Nanobody recognition of a winged helix protein

The target was a winged helix DNA-binding domain-containing protein, or possibly one domain of it. Its site was largely helical, joining a stretch near the N-terminus to one near the C-terminus. Every structure and outcome described here was computed, and none was measured.

Target sequence: MPDPGLDPVIHTEARLRVVSALSALGRGDRISFPRLQQLLDMTAGNLSTHLRRLEEADYVTITKTHEGRTPATYVELSDTGRAALDRYTRALRALLGGQL

Starting nanobody: QVQLQESGGGLVQAGGSLRLSCAASGSISSILEVGWYRQAPGKQRELLASIIVSGAKRYADSVKDRFTISRDNAKNTVYLQINSLKPEDTAVYYCNSLTFLPGNSFALYWGQGTQVTVSS

A model of the two together, with the target as the first chain:
Amino acid sequence: MPDPGLDPVIHTEARLRVVSALSALGRGDRISFPRLQQLLDMTAGNLSTHLRRLEEADYVTITKTHEGRTPATYVELSDTGRAALDRYTRALRALLGGQL
Amino acid sequence: QVQLQESGGGLVQAGGSLRLSCAASGSISSILEVGWYRQAPGKQRELLASIIVSGAKRYADSVKDRFTISRDNAKNTVYLQINSLKPEDTAVYYCNSLTFLPGNSFALYWGQGTQVTVSS
Repeated sequence: MPDPGLDPVIHTEARLRVVSALSALGRGDRISFPRLQQLLDMTAGNLSTHLRRLEEADYVTITKTHEGRTPATYVELSDTGRAALDRYTRALRALLGGQL
Repeated sequence: QVQLQESGGGLVQAGGSLRLSCAASGSISSILEVGWYRQAPGKQRELLASIIVSGAKRYADSVKDRFTISRDNAKNTVYLQINSLKPEDTAVYYCNSLTFLPGNSFALYWGQGTQVTVSS
């Protein structure tokens, strides 16, 4: 049986909230940085820091573009990130085993 | 906190079908996974199917050909379609949510259960 260890990149409140919100989108869907910030009620600096950690792990894809002359940043959960969240969730359920 | 309410159980003839519903309310944005379980008298509660926030679905081998889990996000409801029912499927069926909480904490919330009785 695989070891159900908890992924430390995901196992923080802030990053779990980020990946969970992105996962609720459809596969291939993305969200703008300001919309994600509003959804999670995070400061831009806090969200940016956590997205950097997630990007370093290949769990999110960040796309920087321009809509006309206006910079725009979009975020989506990568396939790697989606698989990691699924593993994290299975590990959590195994640890909690119907306790509570 | 999350509250779960099952419905859709009842008495059905062998070979029949039922659609069970698990309606969620409260802090639903914190739900990571909803699972369907059952418990027959004198037996351990067993996991039948689950659906993760990503949409990924898992099934116990014993039911994968007969049961289907699905979700309607607009109604905050997870369904379990149970087909080709047999007397050994008689049990109380529960839904359960795996939910994250502040402070890197987690909880399992259970519904009250819905009785399914399959007669021969």

Residues are numbered sequentially along each chain, without an antibody numbering scheme. The nanobody's CDR3 lay along target residues His11 to Arg17 and Leu92 to Leu96, while CDR2 met Ser23, Asp86, Thr89 and Arg90. In CDR1, Leu32 touched target Leu16 and Glu33 formed a salt bridge with Arg93. Each candidate was made from the working design, the best so far, and compared with it.

The first candidate, A107V, ranked lower. This CDR3 alanine had no persistent target contact, and the valine variant could not be placed reliably. The contacts did not explain the loss.

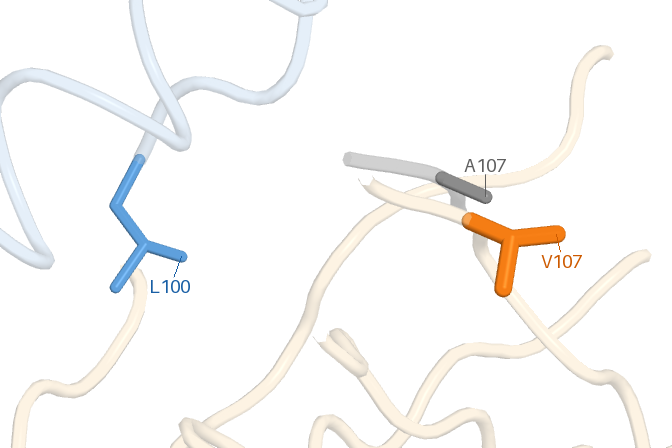
A107V near target Leu100, with the old side chain gray, the new one orange and target residues blue, as in all close-ups. In every panel, a dashed line is a polar contact in that particular model; the description keeps to bonds found in a majority of the models.

F106L was predicted to destabilize the complex greatly. Phe106 in CDR3 had rested against target His11, Leu16 and Leu92, and leucine left the binding mode uncertain. A smaller side chain may have been unable to span this largely nonpolar patch.

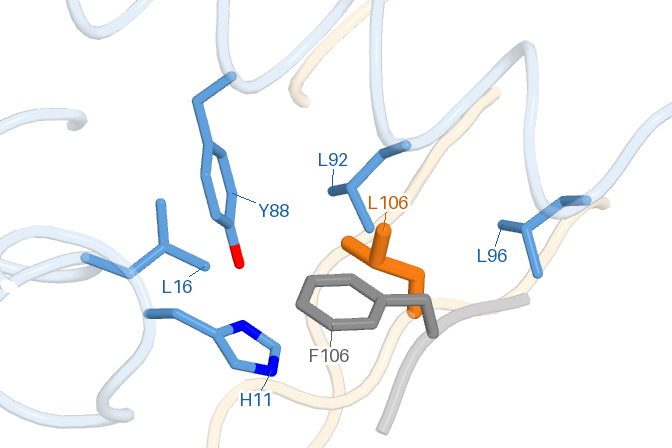
F106L, laid onto the earlier pose, with target His11, Leu16 and Leu92.

N96R and L108I, made together in CDR3, ranked far lower. The binder's Asn96 had hydrogen-bonded to target Arg93, and Leu108 had touched target Leu96. No dependable arrangement emerged. Repulsion between arginines or altered leucine branching could have contributed, but the two were not separated.

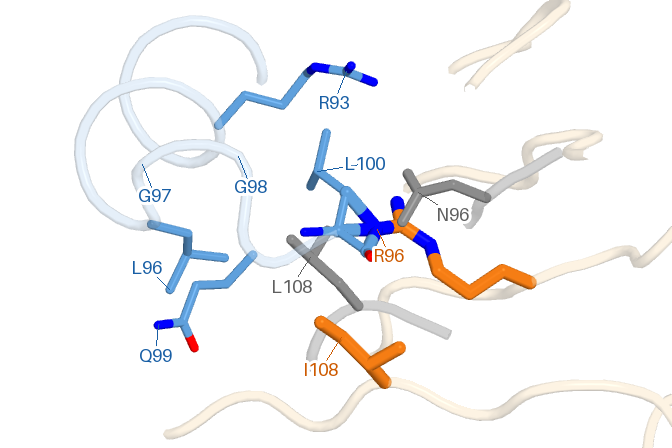
N96R and L108I near target Arg93 and Leu96.

For L108F alone, the predicted effect was negative. Leucine had made an aliphatic contact with target Leu96, whereas the phenylalanine variant had no well-defined position. The ring was equally nonpolar, so shape was perhaps the difficulty.

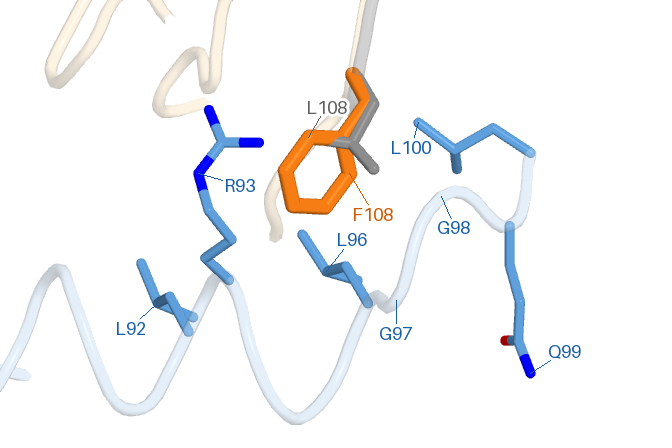
L108F, laid onto the earlier pose, with target Leu92, Arg93 and Leu96.

The candidate carrying L98W ranked much lower. Leu98 in CDR3 had nestled against target Leu92 and Arg93, whose side chain has a nonpolar stem. Tryptophan gave no trustworthy model, possibly because its indole needed more room.

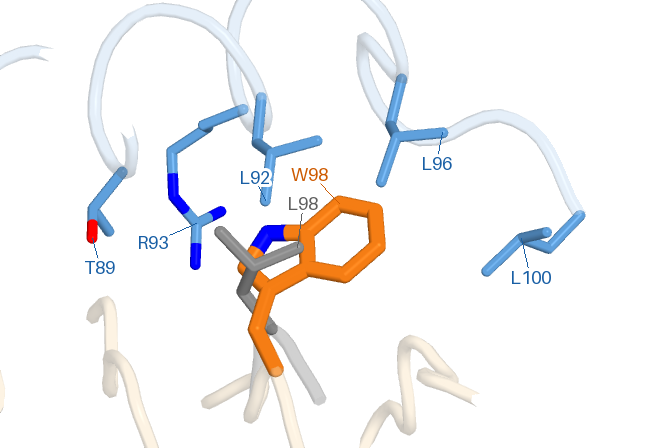
L98W, laid onto the earlier pose, with target Thr89, Leu92 and Arg93.

N96Y was predicted to destabilize the complex. Asparagine had offered target Arg93 a compact hydrogen-bonding partner, and with tyrosine the placement was uncertain. Both replacements tried here were long, which suggested limited space.

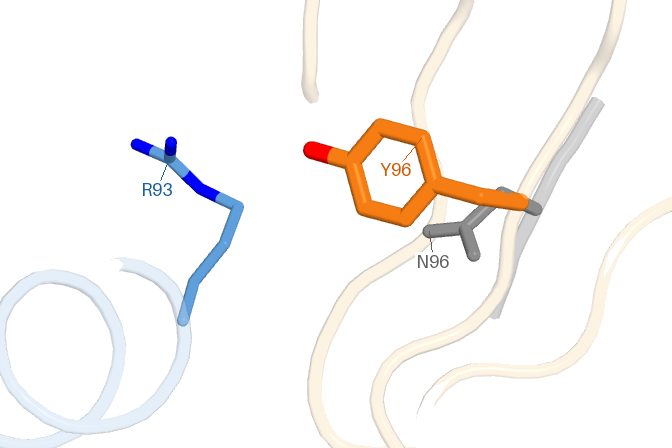
N96Y beside target Arg93.

In CDR2, S54D had a negative predicted effect. Ser54 had hydrogen-bonded to target Asp86 and, through its backbone, to Ser23. The variant could not be positioned with confidence. Aspartate would presumably have put a like charge beside Asp86 in place of a hydroxyl donor.

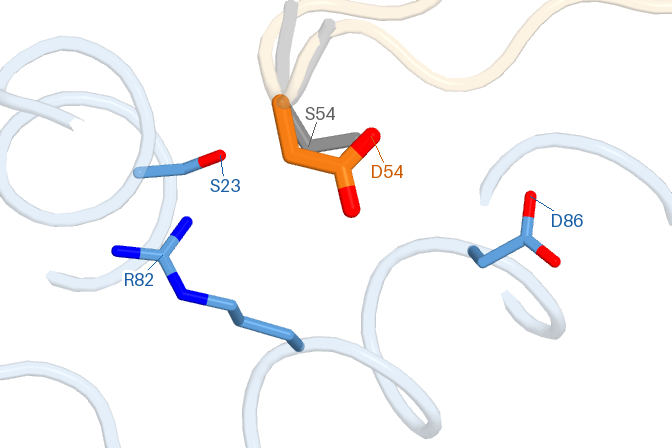
S54D with target Ser23, Arg82 and Asp86.

S54N ranked far lower. Asparagine is neutral and can donate hydrogen bonds, yet no reliable model preserved the links to target Ser23 and Asp86. Charge alone therefore could not explain both results, and serine's small size and geometry probably mattered.

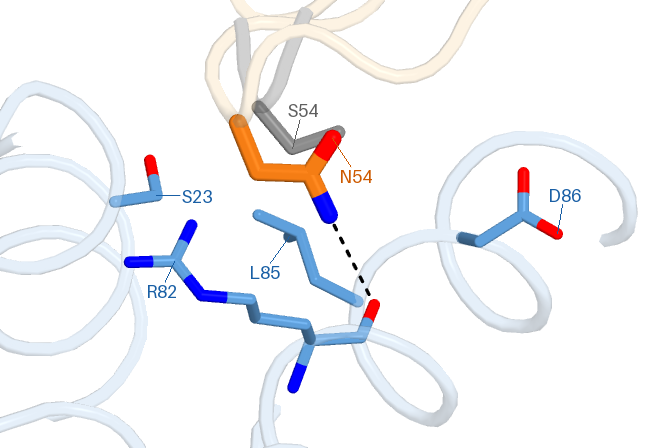
S54N with target Ser23, Arg82, Leu85 and Asp86.

The pair L32Y and A56N was predicted to destabilize the complex strongly. Leu32 in CDR1 had leaned on target Leu16, while Ala56 in CDR2 had only grazed Asp86. The binding mode became unclear. Either enlargement might have crowded the interface.

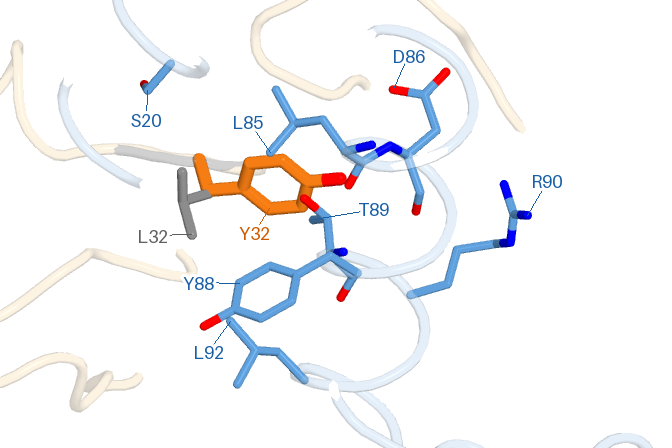
L32Y, laid onto the earlier pose, with target Ser20, Tyr88, Thr89 and Leu92.

I52Q ranked far higher and became the working design. Glutamine at this CDR2 position lay against target Asp86 and Thr89, as isoleucine had, while the binder's Leu32 loosened its contact with Leu16. An amide could plausibly suit these polar neighbors, but the contacts did not account for so large a gain.

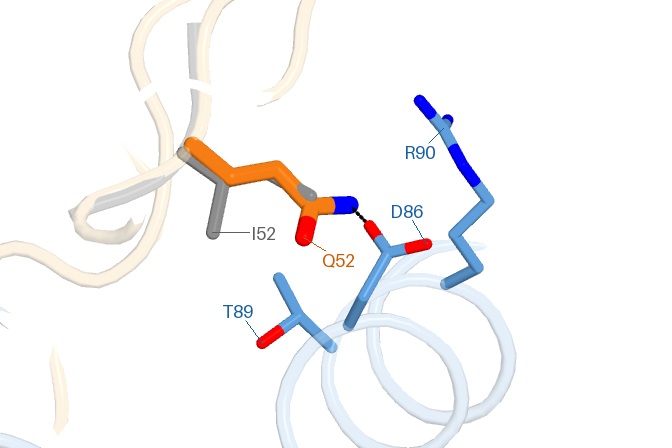
I52Q with target Asp86, Thr89 and Arg90.

R58D with N104L was predicted to stabilize the complex, and both were carried forward alongside Gln52. In CDR2, Arg58 had pressed against the like-charged target Arg90, and aspartate turned that encounter into a salt bridge. In CDR3, Asn104 had hydrogen-bonded to the backbone of target Glu13, whereas leucine settled against His11 and Thr12. The binder's Asn96 lost its hydrogen bond to Arg93. Charge complementarity and added packing were both plausible benefits, but neither substitution was tested alone.

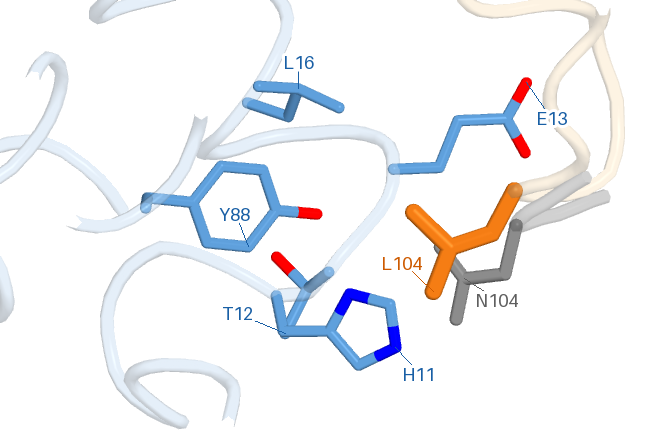
N104L with target His11, Thr12 and Glu13.

The predicted effect of G103Y with F106D, both in CDR3, was strongly negative. The backbone of Gly103 had hydrogen-bonded to target Glu13, and Phe106 had covered His11, Leu16 and Leu92. Neither replacement held a lasting contact. Leu104 also left target His11 and Thr12, and Ser54 lost its bond to Ser23, although Asn96 regained Arg93. Losing glycine's flexibility or placing a charge at a nonpolar patch could each have displaced the loop.

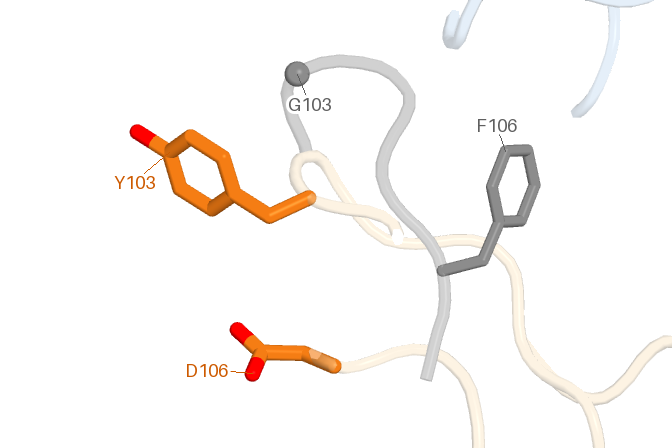
G103Y and F106D, with the old binder laid onto the new pose and no target residue close enough to be drawn.

L98W, tried again in the updated working design, ranked far lower. Leucine's fit against target Leu92 and Arg93 again gave way to an uncertain placement, so the substitutions adopted meanwhile had apparently made no room for tryptophan.

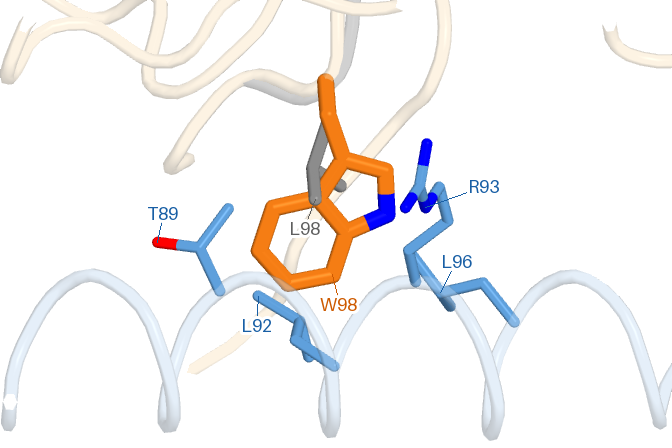
L98W, laid onto the earlier pose, with target Leu92, Arg93 and Leu96.

L98Y was predicted to destabilize the complex markedly. Tyrosine kept contact with target Arg93 but reached Leu96 instead of Leu92. The binder's Val53 gained contacts with Ser23 and Leu85, and Gln52 a hydrogen bond to Thr89. However, Glu33 lost its packing against Thr89, as did Gln52 against Asp86 and Thr89. The ring seemed to have shifted the interface, consistent with a space better suited to leucine.

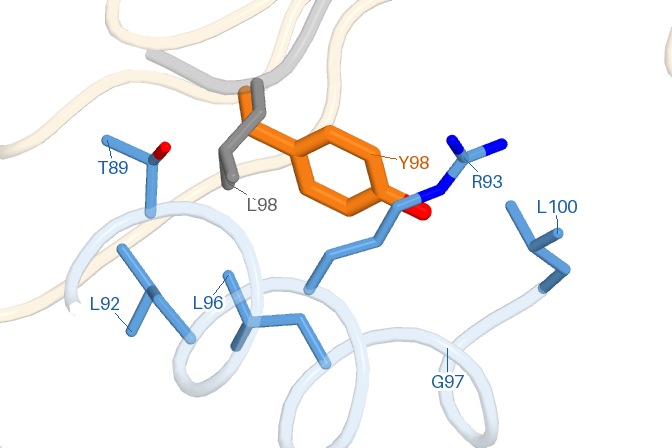
L98Y with target Thr89, Leu92, Arg93 and Leu96.

L32W ranked much lower. By then this CDR1 leucine only brushed target Leu16, Ser20, Thr89 and Leu92, yet tryptophan yielded no dependable model. As the tyrosine pair had hinted, light contact apparently did not mean room for a ring.

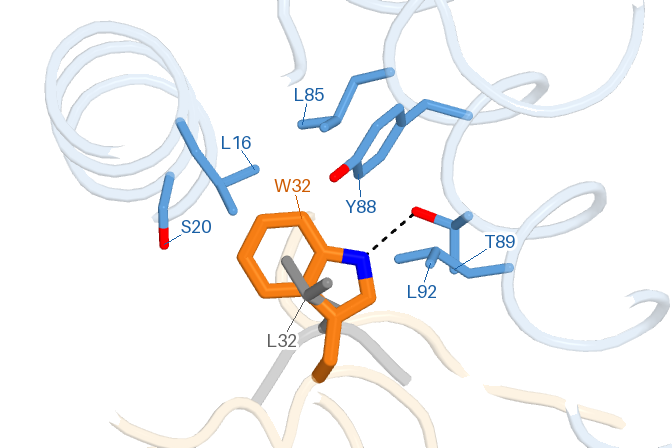
L32W with target Leu16, Ser20, Thr89 and Leu92.

For the reversion Q52I, the predicted effect was positive, and it was kept. Glutamine in the working design had hydrogen-bonded to the backbone of target Asp86. Isoleucine gave up that bond, retained contact with Asp86 and Thr89, and added Arg90, while the binder's Leu32 again lay against Leu16. The preference at position 52 may have changed with the arrival of Asp58 and Leu104, although variation between predictions could also explain the reversal.

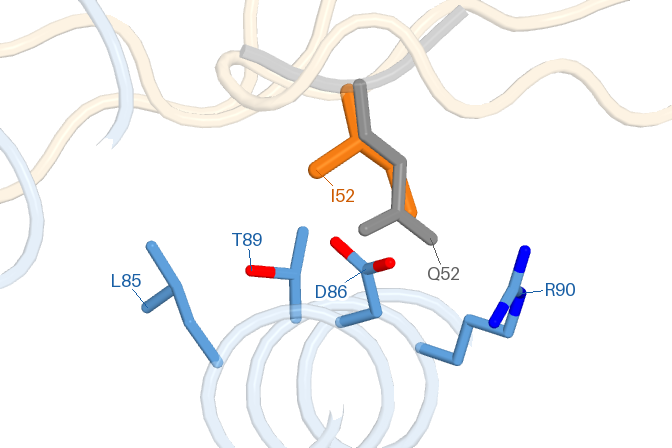
Q52I with target Asp86, Thr89 and Arg90.

This candidate was the best overall. It differed from the start only by R58D and N104L, ranked far higher, and had a confidently predicted interface. In its model, Asp58 formed salt bridges with target Arg90 and Arg93, and the binder's Ser50 hydrogen-bonded to Arg93.

Final nanobody: QVQLQESGGGLVQAGGSLRLSCAASGSISSILEVGWYRQAPGKQRELLASIIVSGAKDYADSVKDRFTISRDNAKNTVYLQINSLKPEDTAVYYCNSLTFLPGLSFALYWGQGTQVTVSS

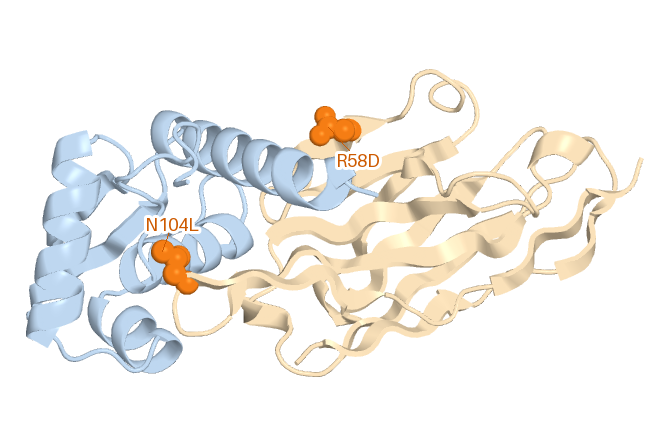
The final complex, with the target pale blue, the binder pale orange and the side chains that differ from the start as orange spheres.

The predictions favored a binder that met the target's arginines with acids and its nonpolar patches with closely fitting side chains. Glu33 and Asp58 supplied the charge opposite Arg93 and Arg90, and Leu104 covered His11 and Thr12, although positions 58 and 104 were supported only as a pair. The rest of the CDR3 interface favored an aromatic ring at 106 against His11, Leu16 and Leu92, leucine at 98 against Leu92 and Arg93, and leucine at 108 against Leu96. Phe100, never varied, lay over Leu16, Arg17 and Ser20, and the backbone of Gly103 reached Glu13. CDR2 favored a small hydroxyl at 54 for Asp86 and, in the final setting, isoleucine at 52. The predictions disfavored aromatic rings at binder positions 32, 96, 98 and 108, larger residues at 54, valine at 107, and replacement of Phe106.